The target was the RNA-binding protein KhpA from the Patescibacteria group.

Target sequence: MATKSDDQVFLENLIKGLVEHPDDVKVDRKVDEMGVLLTLRVHADDMGQIIGKGGNTARAIRSLLRIVGLRGNARVNLKIEEPEGGRRAPAAATEAAKPNVDEALGDL

Starting nanobody, numbered sequentially along the chain: QVQLVESGGALVQPGGSLRLSCAASGFTISDMSSRWYRQAPGKEREWVAGMNDDGSFTSYEDSVKGRFTISRDDARNTVYLQMNSLKPEDTAVYYCNVWGNGEYWGQGTQVTVSS

Predicted starting complex, target first:
Amino acid sequence: MATKSDDQVFLENLIKGLVEHPDDVKVDRKVDEMGVLLTLRVHADDMGQIIGKGGNTARAIRSLLRIVGLRGNARVNLKIEEPEGGRRAPAAATEAAKPNVDEALGDL
Amino acid sequence: QVQLVESGGALVQPGGSLRLSCAASGFTISDMSSRWYRQAPGKEREWVAGMNDDGSFTSYEDSVKGRFTISRDDARNTVYLQMNSLKPEDTAVYYCNVWGNGEYWGQGTQVTVSS
């Protein structure tokens, strides 16, 4: 892992250029059994912009991250989290059983 | 309504096979990463297998490599875990997790391997 990883910097800059609330953009980075995981949080009002119609924008962002990952010889995965007060998960029991196998996985 | 539902858990003899299903409704899994976890009585939940969003990469916990296979059928919007050569130590509740645009967990399905 570099000083600040290219994949994380790329995502931060890309998202800040797309949203109306760039100061609310947060990216957490960890490495797990599946590779690099970037977890993105944005202002609730910017969620529609990040996801896009039919998920098209999110899919495009993931495609670009894959290219960035290949340059760094890493598999880069993106999780977009709901903002505070967002949609409730229908599996409330599974939320209470969030994995304890790794603190980094617990953020998923 | 949004749901992620596991099924296929059963009581099976050592050496047997099971296929677990994890069916999604209300959202599409084809752009999402998938994982299976399991939790045995009195133990912490552990990661078992994972597959990335486009299905190009899979990874497995060491004790299940060569015996378990994660897969996805996009037409059926379902993730699978094929479990072969089952052992008593595979006894657990198995949970499906998908993530990407948000994150979803199933309720779990019980697998018991016992003679």

All structures and outcomes here came from computer prediction, and none was confirmed by experiment.

## Variant 1: positions 54, 100, 102 and 104

Following four mutations in the nanobody, tryptophan in place of Asp54, aspartate in place of Gly100, methionine in place of Gly102 and lysine in place of Tyr104, predicted binding was greatly reduced. The variant had no reliable docked structure.

In the parent sequence, both CDR3 glycines made backbone hydrogen bonds with the target's strand residue Ile80, and the Gly100 backbone also bonded to the target's Arg62. Side chains may have crowded this close approach, although no single mutation could be blamed. Asp54 had only grazed the target's Arg66, and Tyr104 had no consistent contact.

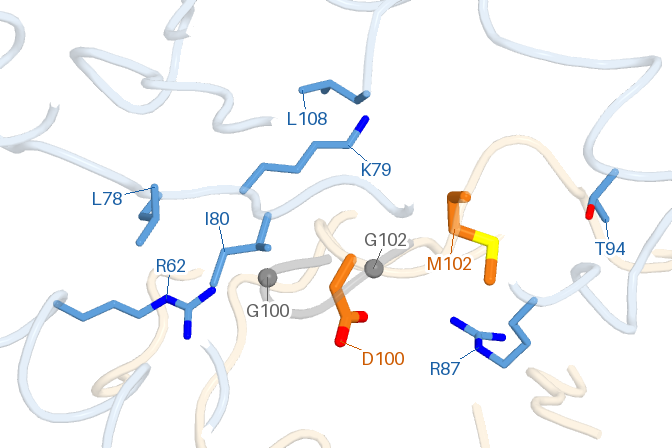
Aspartate at 100 and methionine at 102 overlaid on the parent pose near the target's Arg62, Lys79 and Ile80, with old side chains gray, new ones orange and target residues blue. In every panel, a dashed line is a polar contact in that particular model; the text goes by what most predictions agree on, which may be fewer bonds.

## Variant 2: position 59

Let's talk about histidine in place of Ser59, in CDR2. It left predicted binding about the same, and was not kept.

The serine had hydrogen bonded to the backbone of Glu33, in a target loop. Histidine lay against that residue instead, and the nanobody shifted. Packing apparently made up for the missing bond.

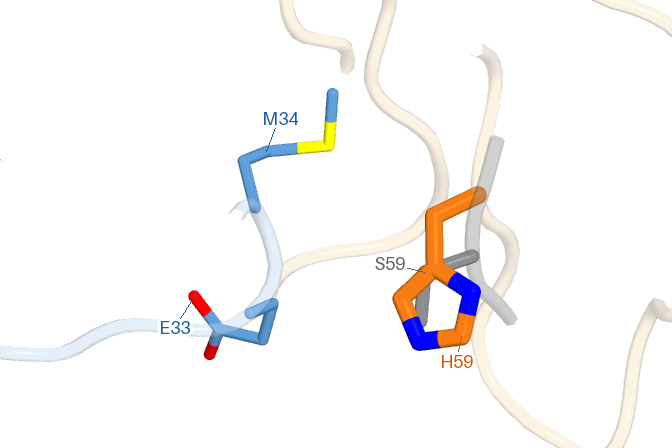
Histidine in place of Ser59, with the target's Glu33 and Met34.

## Variant 3: position 101

Regarding the target, the variant with aspartate in place of Asn101 was predicted to be a worse binder than the parent sequence.

This CDR3 asparagine had rested on the target's Ile51 and hydrogen bonded to its Arg62, both in helices. Aspartate kept the Ile51 contact but lost the bond as the pose moved. An acid near arginine looked attractive, yet no salt bridge formed. A neutral amide probably suited a spot beside a hydrophobic residue better.

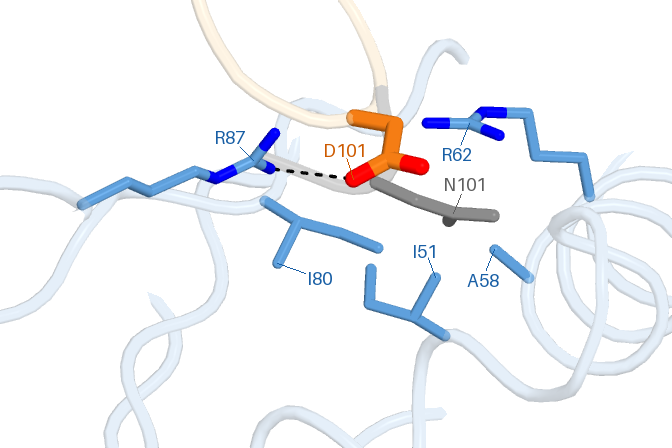
Aspartate in place of Asn101, with the target's Ile51, Ala58 and Arg62.

## Variant 4: positions 51, 54, 59 and 99

With leucine in place of Met51, glutamine in place of Asp54, tryptophan in place of Ser59 and leucine in place of Trp99, predicted binding fell sharply. No dependable pose emerged.

Trp99, in CDR3, had covered the target's strand residues Leu37, Asn77, Leu78 and Lys79, and leucine may have been a poor substitute for its flat ring. The CDR2 mutations could also have contributed: Ser59 gave up its hydrogen-bonding hydroxyl, though Met51 and Asp54 had made only glancing contacts.

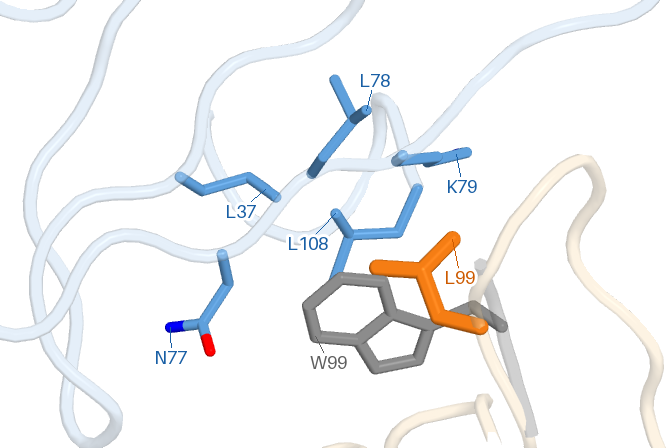
Leucine in place of Trp99, overlaid on the parent pose with the target's Leu37, Asn77, Leu78 and Lys79.

## Variant 5: position 57

Next came leucine in place of Phe57, in CDR2. It hurt predicted binding.

The phenylalanine had packed against both Met34 and Arg75 of the target. In the shifted complex, leucine reached only Arg75. Aromatic rings pair well with both methionine and arginine, and the smaller, branched side chain seemed unable to span the two.

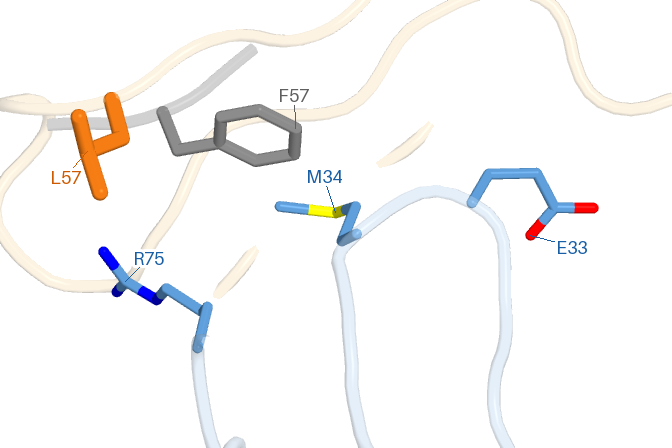
Leucine in place of Phe57, with the target's Glu33, Met34 and Arg75.

## Variant 6: position 104

The variant with aspartate in place of Tyr104 was predicted to be a far worse binder than the parent sequence. It could not be docked with confidence.

Tyr104 had no persistent contact with the target, so lost contacts did not explain this. The tyrosine may have supported the shape of CDR3, or an added charge next to the nanobody's Glu103 may have been unfavorable.

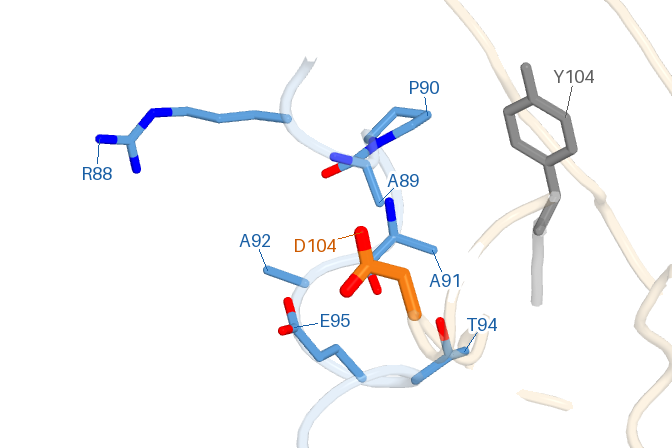
Aspartate in place of Tyr104, overlaid on the parent pose near the target's Arg88, Pro90 and Thr94.

## Variant 7: positions 31, 57, 59 and 104

Following the introduction of histidine in place of Asp31, leucine in place of Phe57, histidine in place of Ser59 and phenylalanine in place of Tyr104, predicted binding was much weaker. The nanobody's placement became uncertain.

Asp31, in CDR1, had formed a salt bridge with the target's helix residue Arg59, which histidine could not reproduce. Leucine at 57 had already been unfavorable alone and histidine at 59 neutral. The larger drop could have come from position 31, position 104 or the combination.

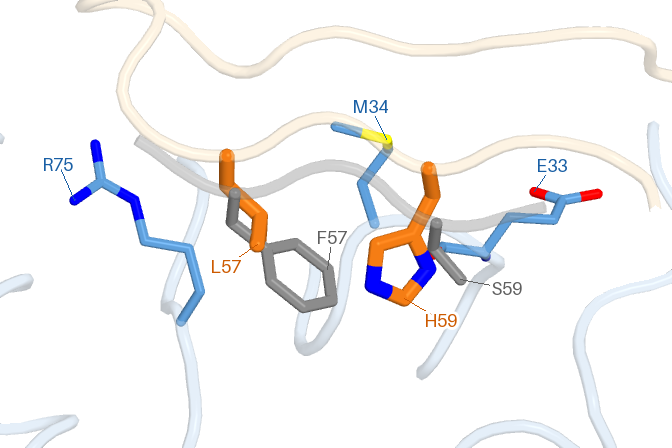
Leucine at 57 and histidine at 59, with the target's Glu33, Met34 and Arg75.

## Variant 8: position 100

Consider tyrosine in place of Gly100. It badly hurt predicted binding, leaving no trustworthy pose.

The glycine had bonded to the target's Arg62 and Ile80 through its backbone. Tyrosine has the same backbone groups, so the likely problem was either room for its ring or a backbone conformation that glycine adopts more easily.

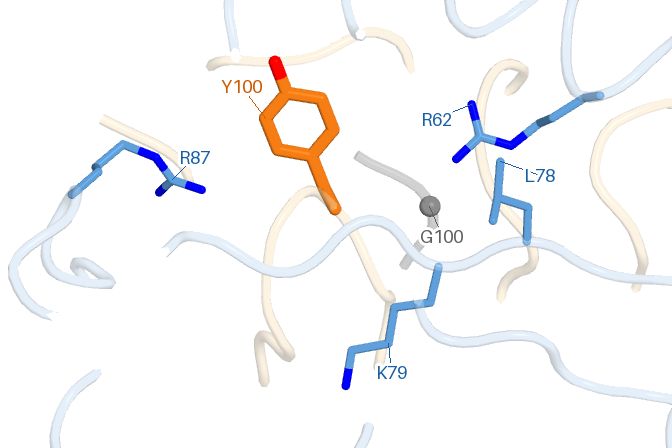
Tyrosine in place of Gly100, overlaid on the parent pose with the target's Arg62, Leu78 and Lys79.

## Variant 9: positions 31, 51, 57 and 101

The variant with alanine in place of Asp31, arginine in place of Met51, methionine in place of Phe57 and histidine in place of Asn101 was expected to bind far worse than the parent sequence. No convincing complex was found.

It removed the acid that had paired with the target's Arg59, the ring against its Met34 and Arg75, and the amide bonded to its Arg62. It also put a charge where Met51 had brushed the target's Met34. These effects could not be separated.

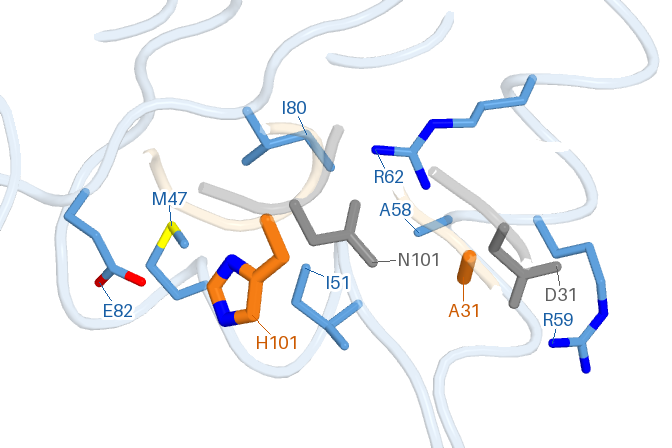
Histidine at 101 and alanine at 31, with the target's Ile51, Arg59 and Arg62.

## Variant 10: position 100

With leucine in place of Gly100, predicted binding was severely reduced. The model again settled on no reliable arrangement.

An aliphatic side chain thus fared as poorly as an aromatic one. This suggested that the backbone bonds to the target's Arg62 and Ile80 depended on glycine's small size or flexibility.

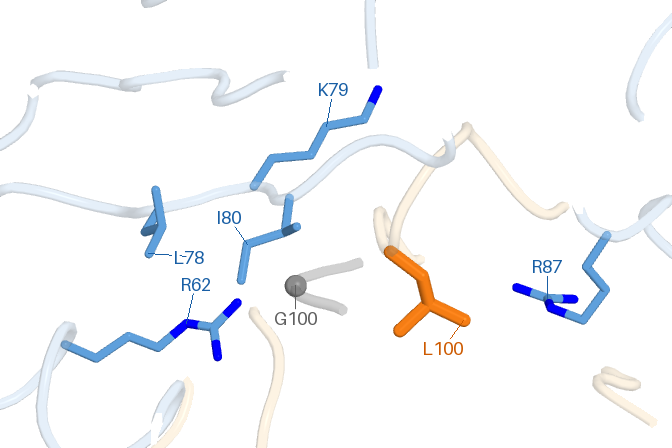
Leucine in place of Gly100, overlaid on the parent pose with the target's Arg62, Lys79 and Ile80.

## Variant 11: position 102

Let's talk about arginine in place of Gly102. It weakened predicted binding, and the pose was uncertain.

Gly102 had supplied the other backbone hydrogen bond to the target's Ile80. A long side chain may have disturbed that pairing, although this variant alone could not distinguish bulk from charge.

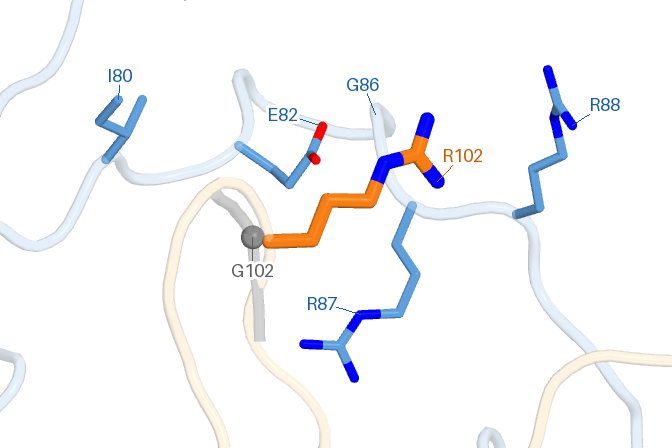
Arginine in place of Gly102, with the target's Ile80, Glu82 and Arg87.

## Variant 12: positions 53, 59, 100 and 103

The variant with glutamate in place of Asp53, arginine in place of Ser59, tyrosine in place of Gly100 and glutamine in place of Glu103 was predicted to be a much poorer binder than the parent sequence. It lacked a credible pose.

Tyrosine at 100 had caused a large drop alone, so little could be learned about the others. Glu103 had lain along the target's Lys79 and formed a salt bridge that neutral glutamine could not make. Ser59 had bonded to the target's Glu33, while Asp53 had only skimmed its Arg62.

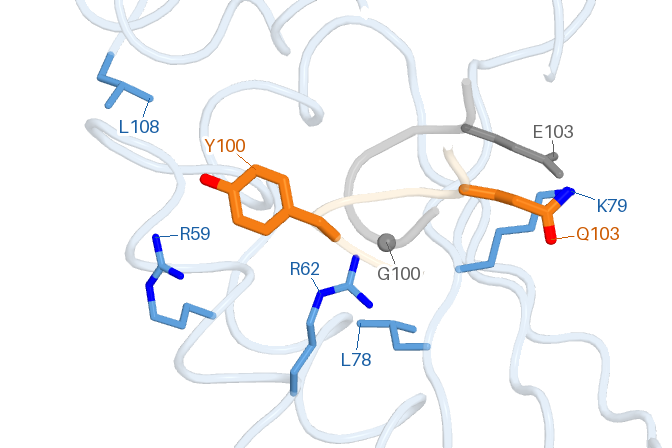
Tyrosine at 100 and glutamine at 103, with the target's Arg62, Leu78 and Lys79.

## Variant 13: position 102

Following substitution of leucine in place of Gly102, predicted binding was reduced. No well-defined pose remained.

Since uncharged leucine did about as poorly as arginine, charge was unlikely to be the main issue. More plausibly, either side chain hindered the backbone pairing with the target's Ile80, though at less cost than the mutations at 100.

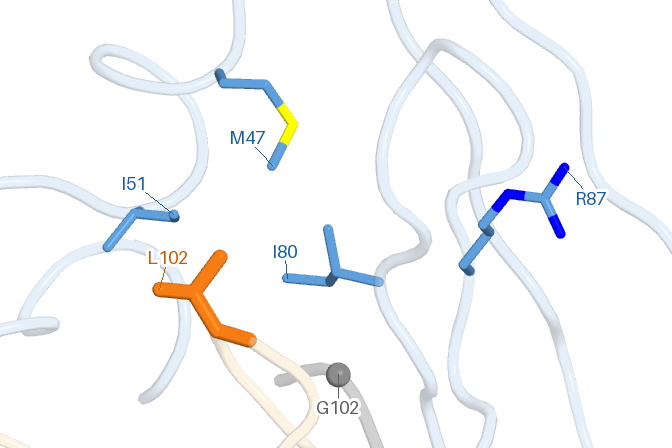
Leucine in place of Gly102, with the target's Met47, Ile51 and Ile80.

## Variant 14: positions 33, 35, 100 and 101

Take glutamine in place of Ser33, isoleucine in place of Arg35, lysine in place of Gly100 and glutamate in place of Asn101. Together they greatly hurt predicted binding, and the docking was unreliable.

Losing Gly100 and putting an acid at 101 both echoed earlier setbacks. Those could have masked any effect in CDR1, where Ser33 had no regular contact and Arg35 had touched the target's terminal Leu108.

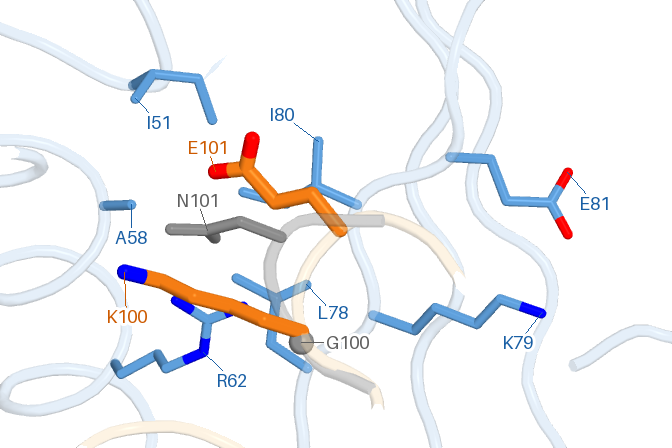
Glutamate at 101 and lysine at 100, overlaid on the parent pose with the target's Ile51, Arg62 and Ile80.

## Variant 15: position 99

The variant with phenylalanine in place of Trp99 was predicted to be a far better binder than the parent sequence, and became the new parent.

Phenylalanine met the same target residues as tryptophan: Leu37, Asn77, Leu78 and Lys79. The pose shifted, however, bringing the nanobody's Arg35 and framework Trp47 against the target's Met34, and its Tyr95 against the target's Val101. The smaller ring probably let the nanobody seat more snugly while keeping an aromatic face on the strands.

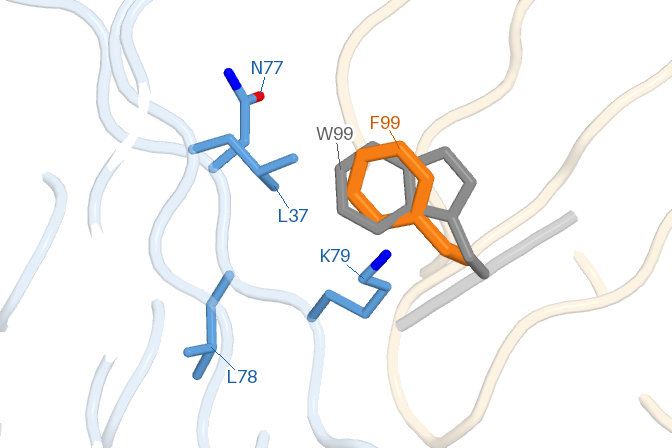
Phenylalanine in place of Trp99, with the target's Leu37, Asn77, Leu78 and Lys79.

## Variant 16: position 33

With glutamine in place of Ser33, added to the Phe99 parent sequence, predicted binding was enhanced. This mutation was carried forward too.

Serine had only just reached the target's Asn77. The longer glutamine hydrogen bonded to it and packed against the target's Met34. The accompanying shift cost the nanobody three contacts: Asp54's salt bridge to Arg66, Tyr95 on Val101 and Phe99 on Asn77. The gains evidently outweighed them, a benefit hidden when this mutation appeared in variant 14.

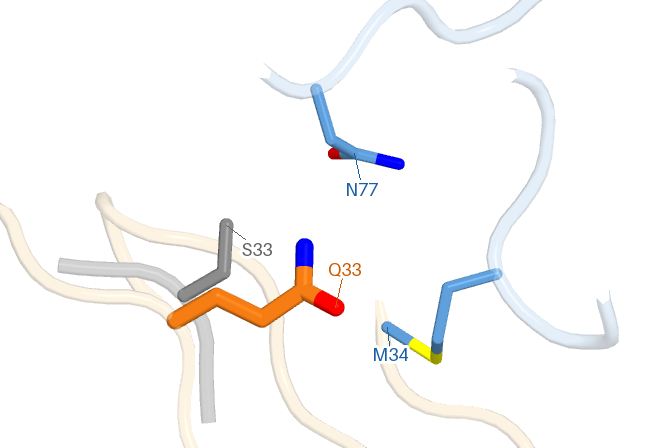
Glutamine in place of Ser33, with the target's Met34 and Asn77.

## Variant 17: positions 26, 30, 34 and 59

Let's talk about tyrosine in place of Gly26, glutamate in place of Ser30, alanine in place of Ser34 and histidine in place of Ser59. Together they helped predicted binding, and all four were kept.

The three CDR1 positions had no stable target contact before or after, and histidine at 59, like the serine in this parent sequence, only brushed the target's Glu33 and Met34. The pose moved, but these contacts did not explain the gain, and no single mutation could be credited.

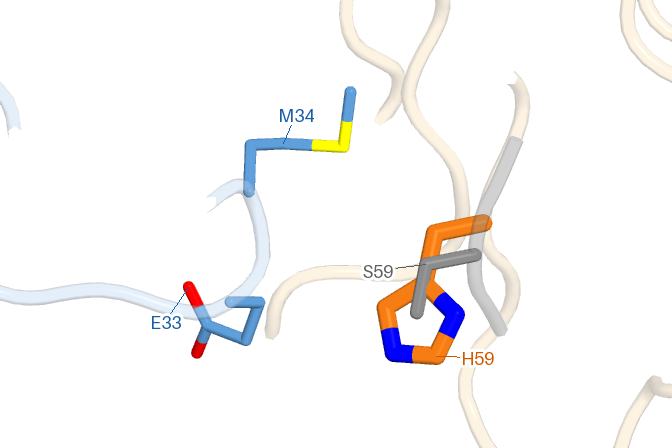
Histidine in place of Ser59, with the target's Glu33 and Met34.

## The best design and what the predictions favored

Variant 17 was the best overall, with a confidently modelled interface and far better predicted binding than the start. It carried Tyr26, Glu30, Gln33, Ala34, His59 and Phe99.

Final sequence: QVQLVESGGALVQPGGSLRLSCAASYFTIEDMQARWYRQAPGKEREWVAGMNDDGSFTHYEDSVKGRFTISRDDARNTVYLQMNSLKPEDTAVYYCNVFGNGEYWGQGTQVTVSS

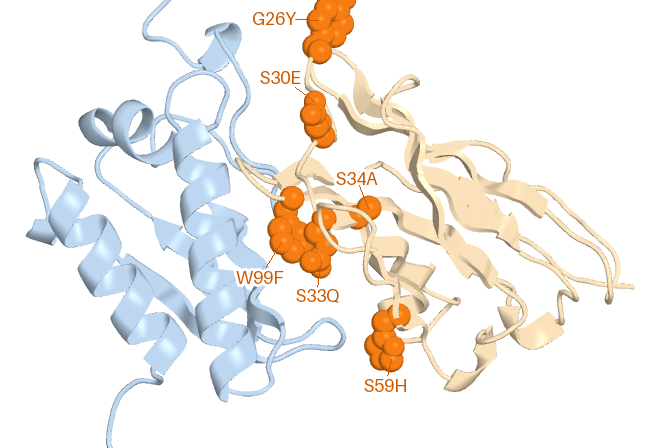
The whole final complex, with the target pale blue, the nanobody pale orange and side chains that differ from the start as orange spheres.

The predictions favored a compact CDR3 against the target's strands. Phenylalanine at 99 covered the target's Leu37 and Lys79 and outperformed tryptophan. Glycines at 100 and 102 paired with the target's Ile80 backbone, and neutral Asn101 sat between its Ile51 and Arg62.

Around the target's Met34, they favored an aromatic ring at 57 that also reached Arg75, and glutamine at 33 to bond with Asn77, with the nanobody's Arg35 and Trp47 adding packing. Complementary charges completed the final model: the nanobody's Asp31, Asp54, Glu103 and Arg35 paired with the target's Arg59, Arg66, Lys79 and Asp32, respectively, though none of these pairs was tested alone.

The predictions argued against bulky side chains at 102 and especially 100, leucine at 57, and aspartate at 101 or 104, even though position 104 had made no lasting contact with the target.